User: What is the target, and where does the binder sit on it?

Advisor: It is an acyl carrier protein from Bacillota. The binder, a nanobody, sits on a largely helical patch that mixes acidic and hydrophobic side chains. Every structure and outcome here is a prediction, with no measured affinity behind it.

User: Here are the starting sequences, each numbered sequentially, without antibody-specific numbering.

Target: MQTAYENEIKERVIEVVKRNSMFNAENVSESSNIRRDHGIDSIKMVELVVDLEDEFDIEVDSCSLSFENFSTVELIIRYVIGKAGNGGEA

Nanobody: QVQLVESGGGLVQPGRSLRLSCAASGYTGTFKYMAWYRQAPGKQRELVASILSSGYPAYADSVKGRFTISRDNGKNTVYLQMNSLKPEDTAVYYCNVQVRKYWGQGTQVTVSS

This is the structural model for those sequences.
Amino acid sequence: MQTAYENEIKERVIEVVKRNSMFNAENVSESSNIRRDHGIDSIKMVELVVDLEDEFDIEVDSCSLSFENFSTVELIIRYVIGKAGNGGEA
Amino acid sequence: QVQLVESGGGLVQPGRSLRLSCAASGYTGTFKYMAWYRQAPGKQRELVASILSSGYPAYADSVKGRFTISRDNGKNTVYLQMNSLKPEDTAVYYCNVQVRKYWGQGTQVTVSS
Repeated sequence: MQTAYENEIKERVIEVVKRNSMFNAENVSESSNIRRDHGIDSIKMVELVVDLEDEFDIEVDSCSLSFENFSTVELIIRYVIGKAGNGGEA
Repeated sequence: QVQLVESGGGLVQPGRSLRLSCAASGYTGTFKYMAWYRQAPGKQRELVASILSSGYPAYADSVKGRFTISRDNGKNTVYLQMNSLKPEDTAVYYCNVQVRKYWGQGTQVTVSS
């Protein structure tokens, strides 16, 4: 089921972002901007991306390490779903 | 079983340099993420520099242009070259591998005239 699978990914992404937040971690949501709302600057974003790679067993190329791809939690969720989608369903 | 051994700390005068090393053992692959953190008395531990297995480095703004992180993947060892040291760089420096998972015991860096 797409909805149950995607909801699991959303919940796990939110938890990863919370543990990487510098402030306001309790208010992490899909609409959050990770730099503005949670203090995740460029050096912290690399840490976040590596944490996501470990959580979801995916690989993020260094050339994809940018706020264009990772500025909001919603974008992060979409990125993870896209990376996991080819092997996510039997 | 991952063990981290840090070295290279010490007492130096401002403007001088130190090179920190951290050797990781107990792992048969290459760590994706290696980093240096530091903690000054009464302050929270802060991320100083990180480096990926690809060689991609990142730095805190406070150390850009003065510190250089590097690694030797064959030895699972990370280095921090600290140039132009300032009194505000005084801290215990910790090696970290796998985002905040494995930590060394720390090495003291003191910059004082």

The first trial is p.Lys32Arg in the binder's CDR1, where lysine forms a salt bridge with target Glu53. What happens?

Advisor: Predicted affinity increases, and this becomes the working design. Arg32 keeps the salt bridge and adds a hydrogen bond to the backbone of target Val60, although binder Tyr33 loses its hydrogen bond to target Glu47. Arginine's broad guanidinium group probably helps by reaching both partners at once.

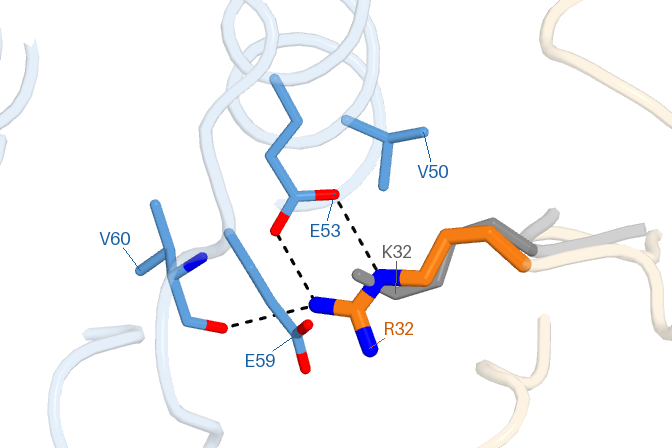
The p.Lys32Arg swap near target Glu53 and Val60, with the old side chain gray, the new one orange and target residues blue. The close-ups each come from a single predicted structure, whose polar contacts are dashed; some don't hold up in repeat predictions, and the text doesn't count them.

User: In CDR3, Val99 rests against target Glu47 and Val50. What about p.Val99Arg?

Advisor: It ranks worse, so valine stays. Arg99 forms a salt bridge with target Asp51, but binder Arg100 loses its own bridge to that residue and its hydrogen bond to target Asn20. New contacts elsewhere, including binder Arg32 with target Glu59, apparently cannot make up for disturbing Arg100.

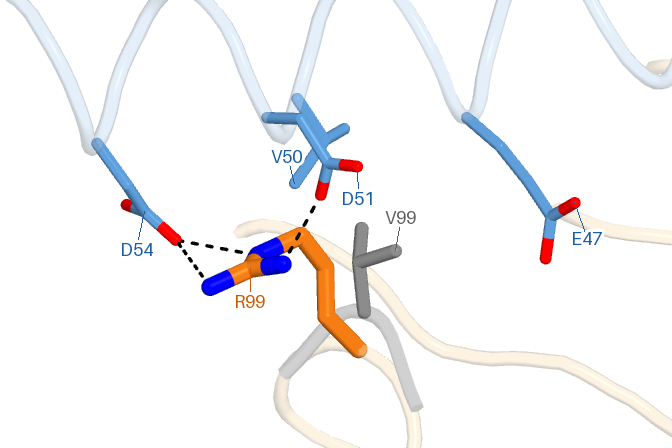
The p.Val99Arg swap with target Glu47, Val50 and Asp51.

User: And p.Val99Lys, replacing that same valine?

Advisor: The calculation disfavors this too. Lys99 keeps valine's contacts and pairs with target Asp51, yet binder Arg100 again lets go of target Asn20. A long, positive side chain here seems to interfere with its neighbor, so the working design keeps Val99.

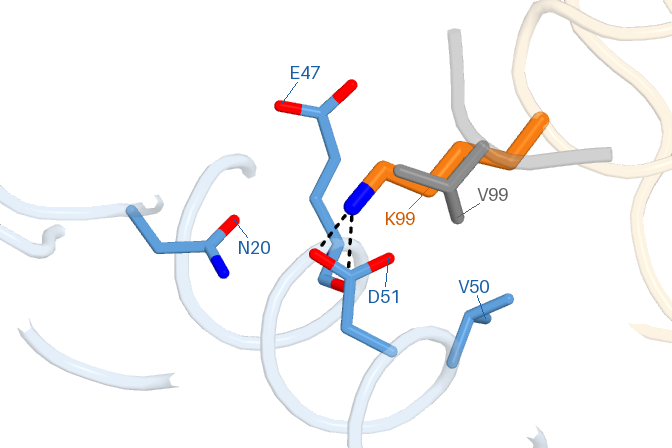
The p.Val99Lys swap with target Asn20, Glu47, Val50 and Asp51.

User: Tyr33 in CDR1 also lies against target Glu47 and Val50. How does p.Tyr33Lys fare?

Advisor: Far worse, and it is dropped. No reliable binding arrangement emerges, so there are no new contacts to interpret. Lysine might seem a natural partner for glutamate, but it probably cannot replace the broad surface of the ring.

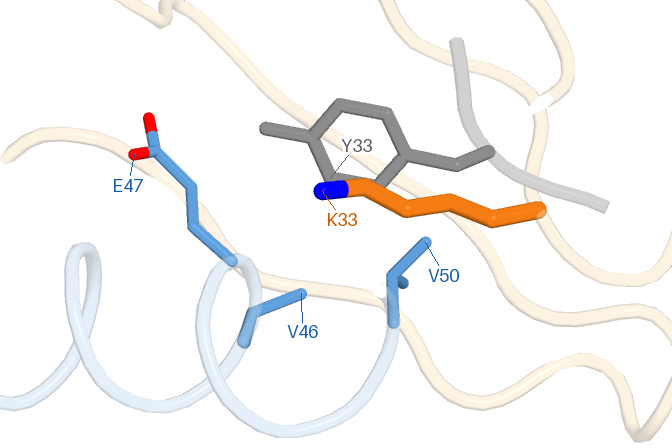
The p.Tyr33Lys swap with target Val46, Glu47 and Val50.

User: Next is p.Ser54Asp in CDR2, where the serine hydrogen-bonds to target Ser62.

Advisor: The calculation favors it, and Asp54 joins Arg32 in the working design. The hydrogen bond to target Ser62 remains and no new partner appears, so the contacts alone don't explain the gain. A carboxylate may simply be a better acceptor for that hydroxyl.

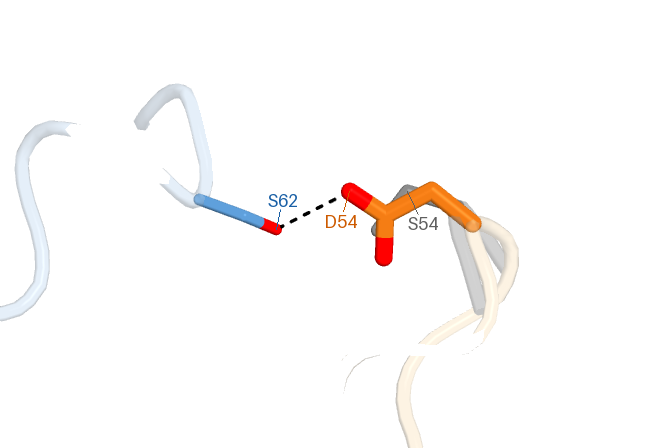
The p.Ser54Asp swap with target Ser62.

User: Arg100 in CDR3 forms salt bridges with target Glu47 and Asp51 and hydrogen-bonds to Asn20, but sits near the target's positive Arg19. What does p.Arg100Thr do?

Advisor: Predicted affinity decreases sharply, and arginine is retained. Thr100 makes no lasting contact with the target. Binder Tyr33 and Tyr56 pick up hydrogen bonds, but arginine's polar network seems worth much more than those gains plus any relief from repulsion.

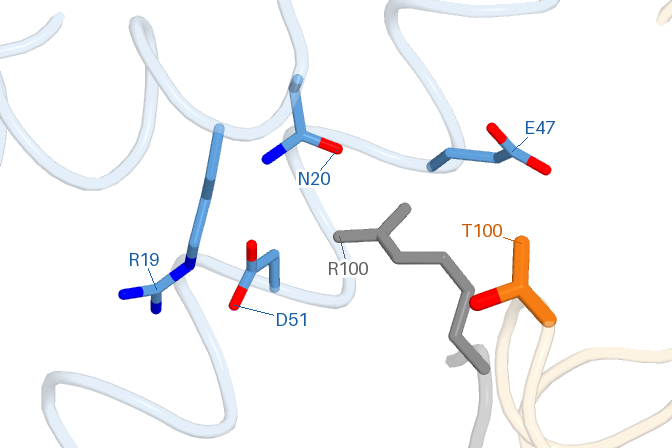
The p.Arg100Thr swap with target Arg19, Asn20, Glu47 and Asp51.

User: Tyr56 in CDR2 leans on target Ser62 and Leu65. How about p.Tyr56Leu?

Advisor: The ranking is essentially unchanged, and tyrosine stays. Leu56 still packs against target Ser62 but no longer against Leu65. This suggests that a sizeable hydrophobic side chain can serve here without being aromatic.

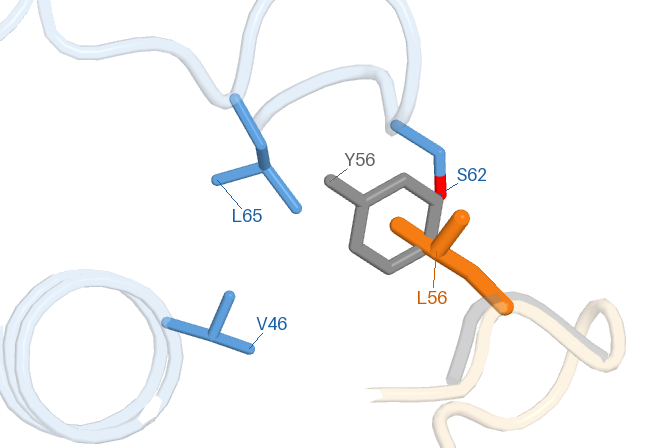
The p.Tyr56Leu swap with target Val46, Ser62 and Leu65.

User: Back in CDR1, Arg32 holds target Glu53 and the Val60 backbone. What comes of p.Arg32Phe?

Advisor: It is strongly disfavored and is not kept. The nanobody adopts a different pose, with Phe32 against target Met45, Leu65, Ser66 and Phe67 and a backbone-to-backbone hydrogen bond to Ser62. Phenylalanine cannot pair with target Glu53, so the positive charge may have helped hold the earlier orientation.

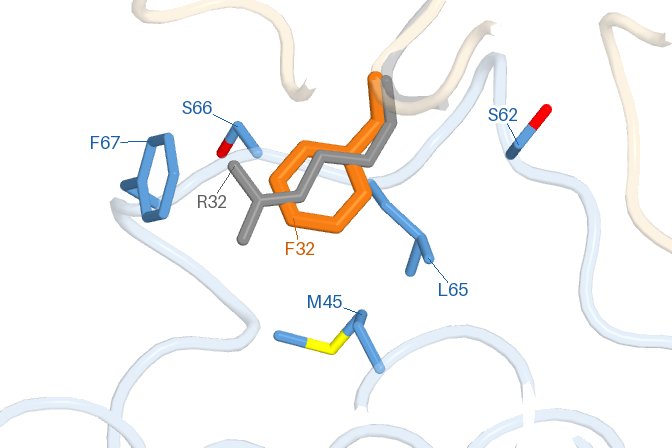
The p.Arg32Phe swap, with the old binder laid onto the new pose, near target Met45, Ser62, Leu65, Ser66 and Phe67.

User: Ala58 in CDR2 touches target Ile43. What is predicted for p.Ala58Tyr?

Advisor: A large decrease in predicted affinity, so alanine remains. Tyr58 contacts target Val46 instead of Ile43, and binder Tyr56 comes away from target Leu65. The ring is probably too bulky for the space and disturbs the surrounding fit.

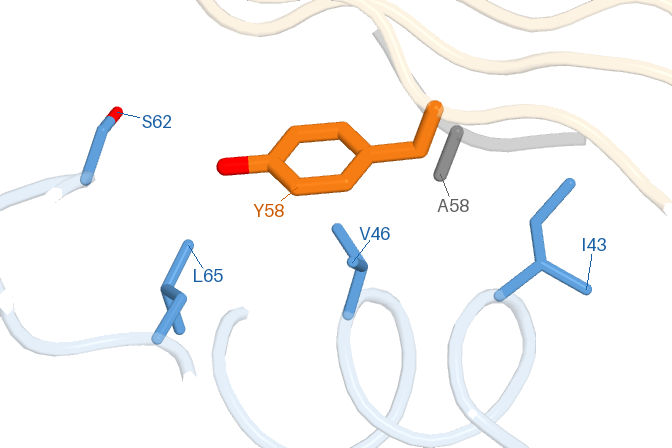
The p.Ala58Tyr swap with target Ile43, Val46, Ser62 and Leu65.

User: And p.Ala58Val, at the same contact with target Ile43?

Advisor: That also ranks far worse and is set aside. Val58 reaches both Ile43 and Val46 on the target, while the binder's framework Leu47 stops touching target Glu47. Even modest extra bulk appears to upset the fit, despite giving this position more to touch.

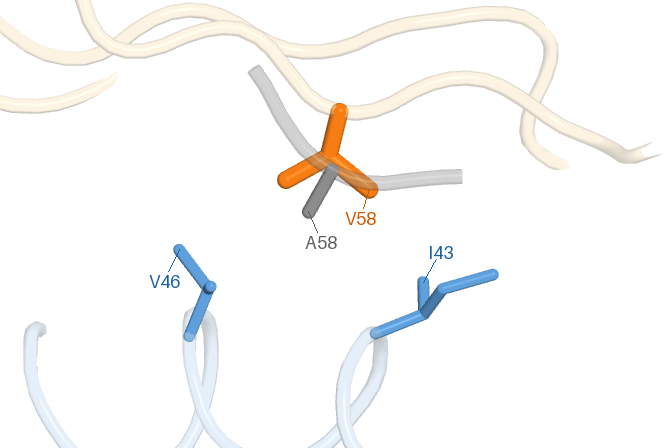
The p.Ala58Val swap with target Ile43 and Val46.

User: Gln98 in CDR3 has no consistent contact with the target. What about p.Gln98Gly?

Advisor: This ranks better, so the working design now carries Arg32, Asp54 and Gly98. Glycine makes no consistent contact either, but binder Tyr33 regains its hydrogen bond to target Glu47. The benefit is presumably indirect, perhaps from extra room or flexibility that lets nearby residues settle.

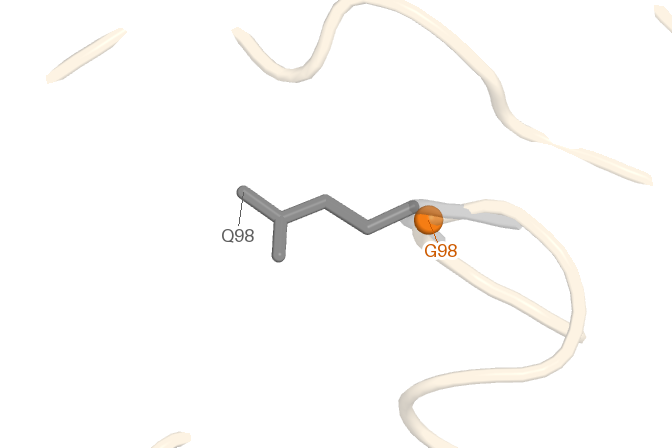
The p.Gln98Gly swap, with no target residue close enough to be drawn.

User: How does p.Tyr56Thr go, replacing the ring that lies on target Ser62 and Leu65?

Advisor: Predicted affinity decreases, and Tyr56 is kept. Threonine hydrogen-bonds to target Ser62 but gives up the packing against both residues. Since leucine is tolerated, the likely problem is too little hydrophobic bulk.

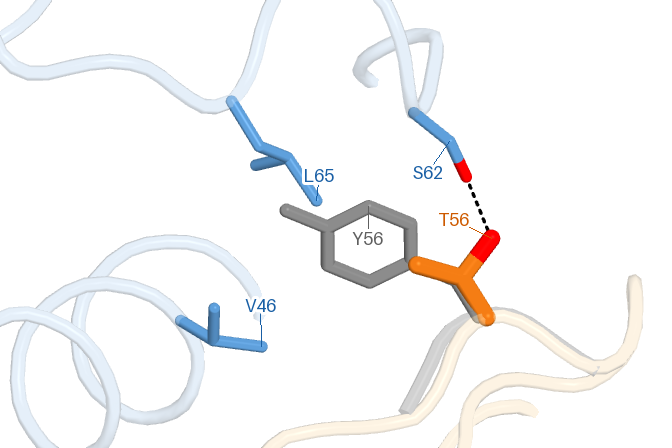
The p.Tyr56Thr swap with target Val46, Ser62 and Leu65.

User: Then p.Arg100Gly, at the arginine linking target Asn20, Glu47 and Asp51?

Advisor: The calculation strongly disfavors it, leaving the working design as it is. Gly100 has no stable hold on the target, and binder Val99 loses a contact it had been making with target Asp51. As with threonine, losing the long, charged side chain is the probable cause.

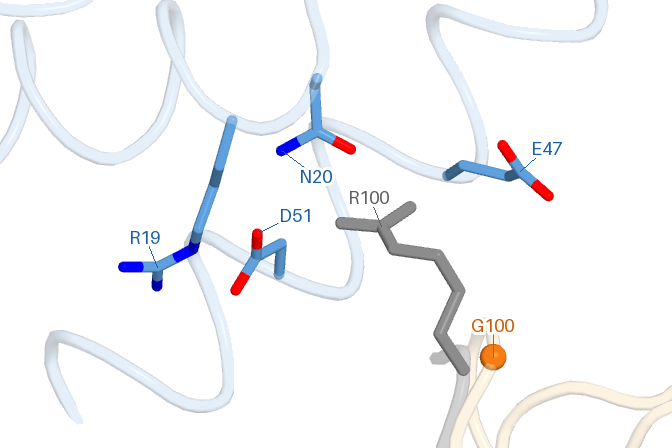
The p.Arg100Gly swap with target Arg19, Asn20, Glu47 and Asp51.

User: Binder Asp54 hydrogen-bonds to target Ser62. What happens with p.Asp54Lys?

Advisor: It ranks much worse, so aspartate stays. Lys54 trades that bond for a salt bridge with target Glu59, and binder Lys101 pairs with the target's own Asp54. Meanwhile, binder Tyr56 and Val99 lose touch with target Leu65 and Asp51, respectively. A short side chain bonded to Ser62 seems to suit this spot better than a long one reaching for a charge.

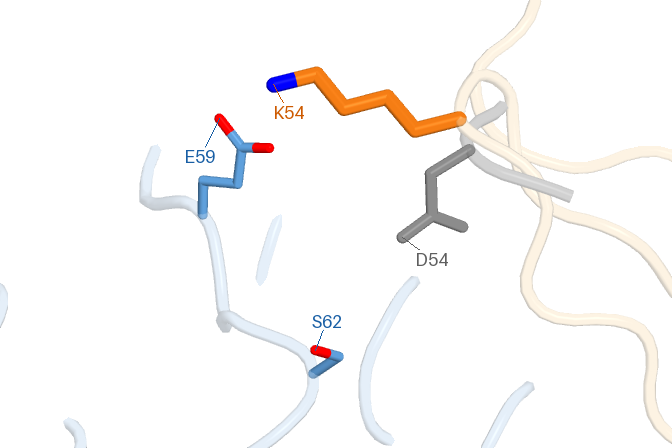
The p.Asp54Lys swap with target Glu59 and Ser62.

User: What about p.Tyr56Ser, again at the contact with target Ser62 and Leu65?

Advisor: Predicted affinity falls steeply, and the swap is discarded. Ser56 only grazes target Ser62, and binder Val99 loses its contact with target Asp51. Across leucine, threonine and serine, the outcome worsens as the side chain gets smaller and more polar, which points to a need for packing.

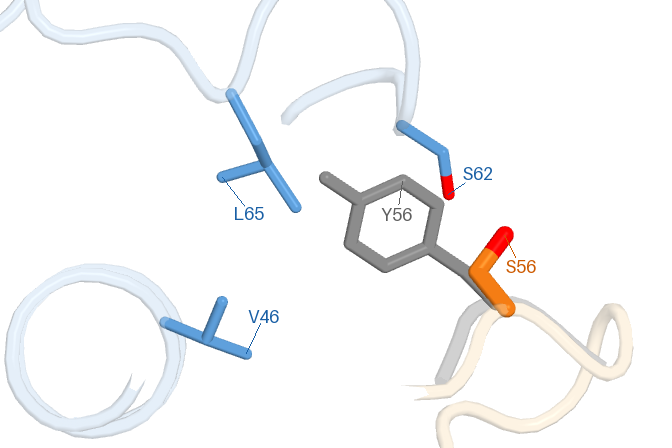
The p.Tyr56Ser swap with target Val46, Ser62 and Leu65.

User: Tyr59 in CDR2 only brushes target Ile43. How does p.Tyr59Glu compare?

Advisor: It ranks about level with the working design, which keeps tyrosine. Glu59 on the binder is just as peripheral, while its neighbor Ala60 gains a contact with target Ile43. The side chain at this position seems to contribute little.

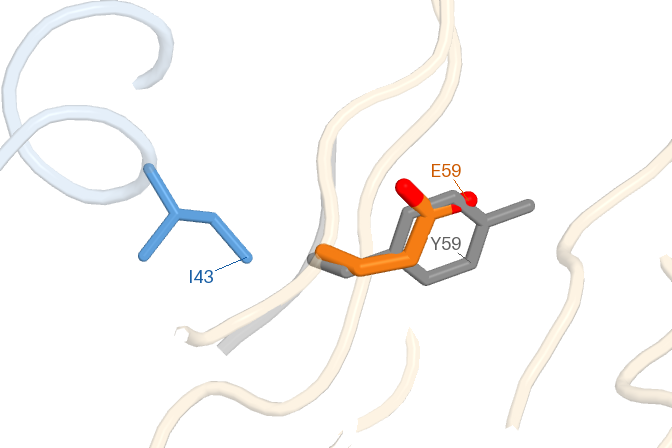
The p.Tyr59Glu swap with target Ile43.

User: And p.Tyr59Pro, at that same glancing contact?

Advisor: That is heavily disfavored and goes no further. Pro59 still only skims target Ile43, but binder Ala58 loses its packing there and Val99 parts from target Asp51. Because glutamate is tolerated, the likely cause lies in the backbone: proline restricts its shape and removes an amide hydrogen.

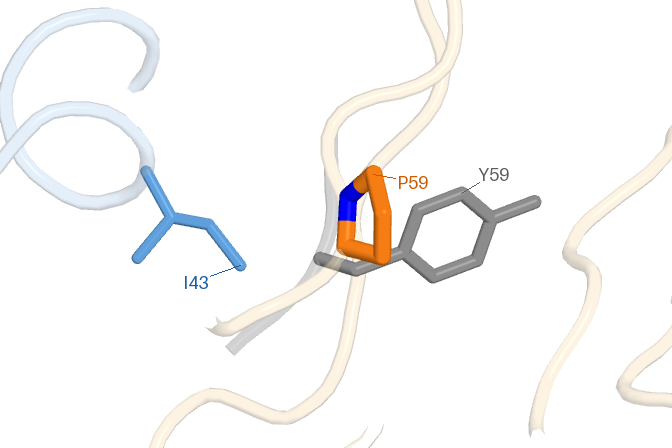
The p.Tyr59Pro swap with target Ile43.

User: Tyr33 now hydrogen-bonds to target Glu47 and packs against Glu47 and Val50. What does p.Tyr33Ser do?

Advisor: It ranks far worse, so tyrosine remains. Ser33 still touches target Val50 but loses Glu47 entirely. Taken with the lysine result, this suggests the position needs the ring's surface and reach, which neither a short hydroxyl nor a positive charge supplies.

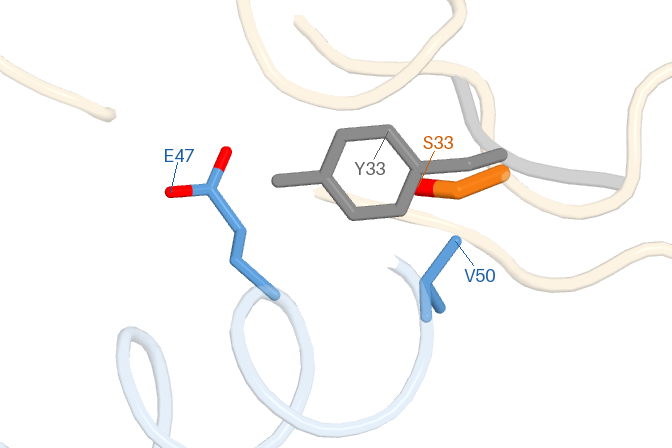
The p.Tyr33Ser swap with target Glu47 and Val50.

User: Which design comes out best overall?

Advisor: The one combining p.Lys32Arg, p.Ser54Asp and p.Gln98Gly. It ranks far better than the starting nanobody, and its interface is predicted with confidence.

Final sequence: QVQLVESGGGLVQPGRSLRLSCAASGYTGTFRYMAWYRQAPGKQRELVASILSDGYPAYADSVKGRFTISRDNGKNTVYLQMNSLKPEDTAVYYCNVGVRKYWGQGTQVTVSS

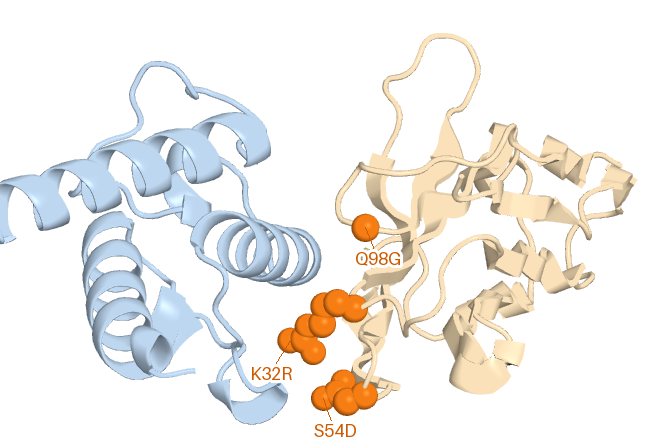
The final complex, with the target pale blue, the binder pale orange and the side chains that differ from the start as orange spheres.

User: So what does this target want from a binder?

Advisor: The predictions favor positive charges in particular places: binder Arg32 against target Glu53 and the Val60 backbone, and binder Arg100 against target Glu47, Asp51 and Asn20. They also favor the ring of binder Tyr33 over target Glu47 and Val50, with compact Val99 alongside and glycine at 98.

In CDR2, they favor a short hydrogen-bond acceptor, preferably aspartate, at 54 for target Ser62, a bulky tyrosine or leucine at 56, and a small alanine at 58 against target Ile43. Binder Tyr37 bonds to target Glu47, while binder Leu47 and Leu52 cover target Ile43 and Val46, though no trial tests these positions.

The calculations disfavor stripping the charge from binder positions 32 or 100, replacing the ring at 33 with lysine or serine, small polar residues at 56, extra bulk at 58 and proline at 59. Although the site is acidic, they also disfavor adding positive charge at 54 or 99, where new salt bridges come at the cost of existing contacts.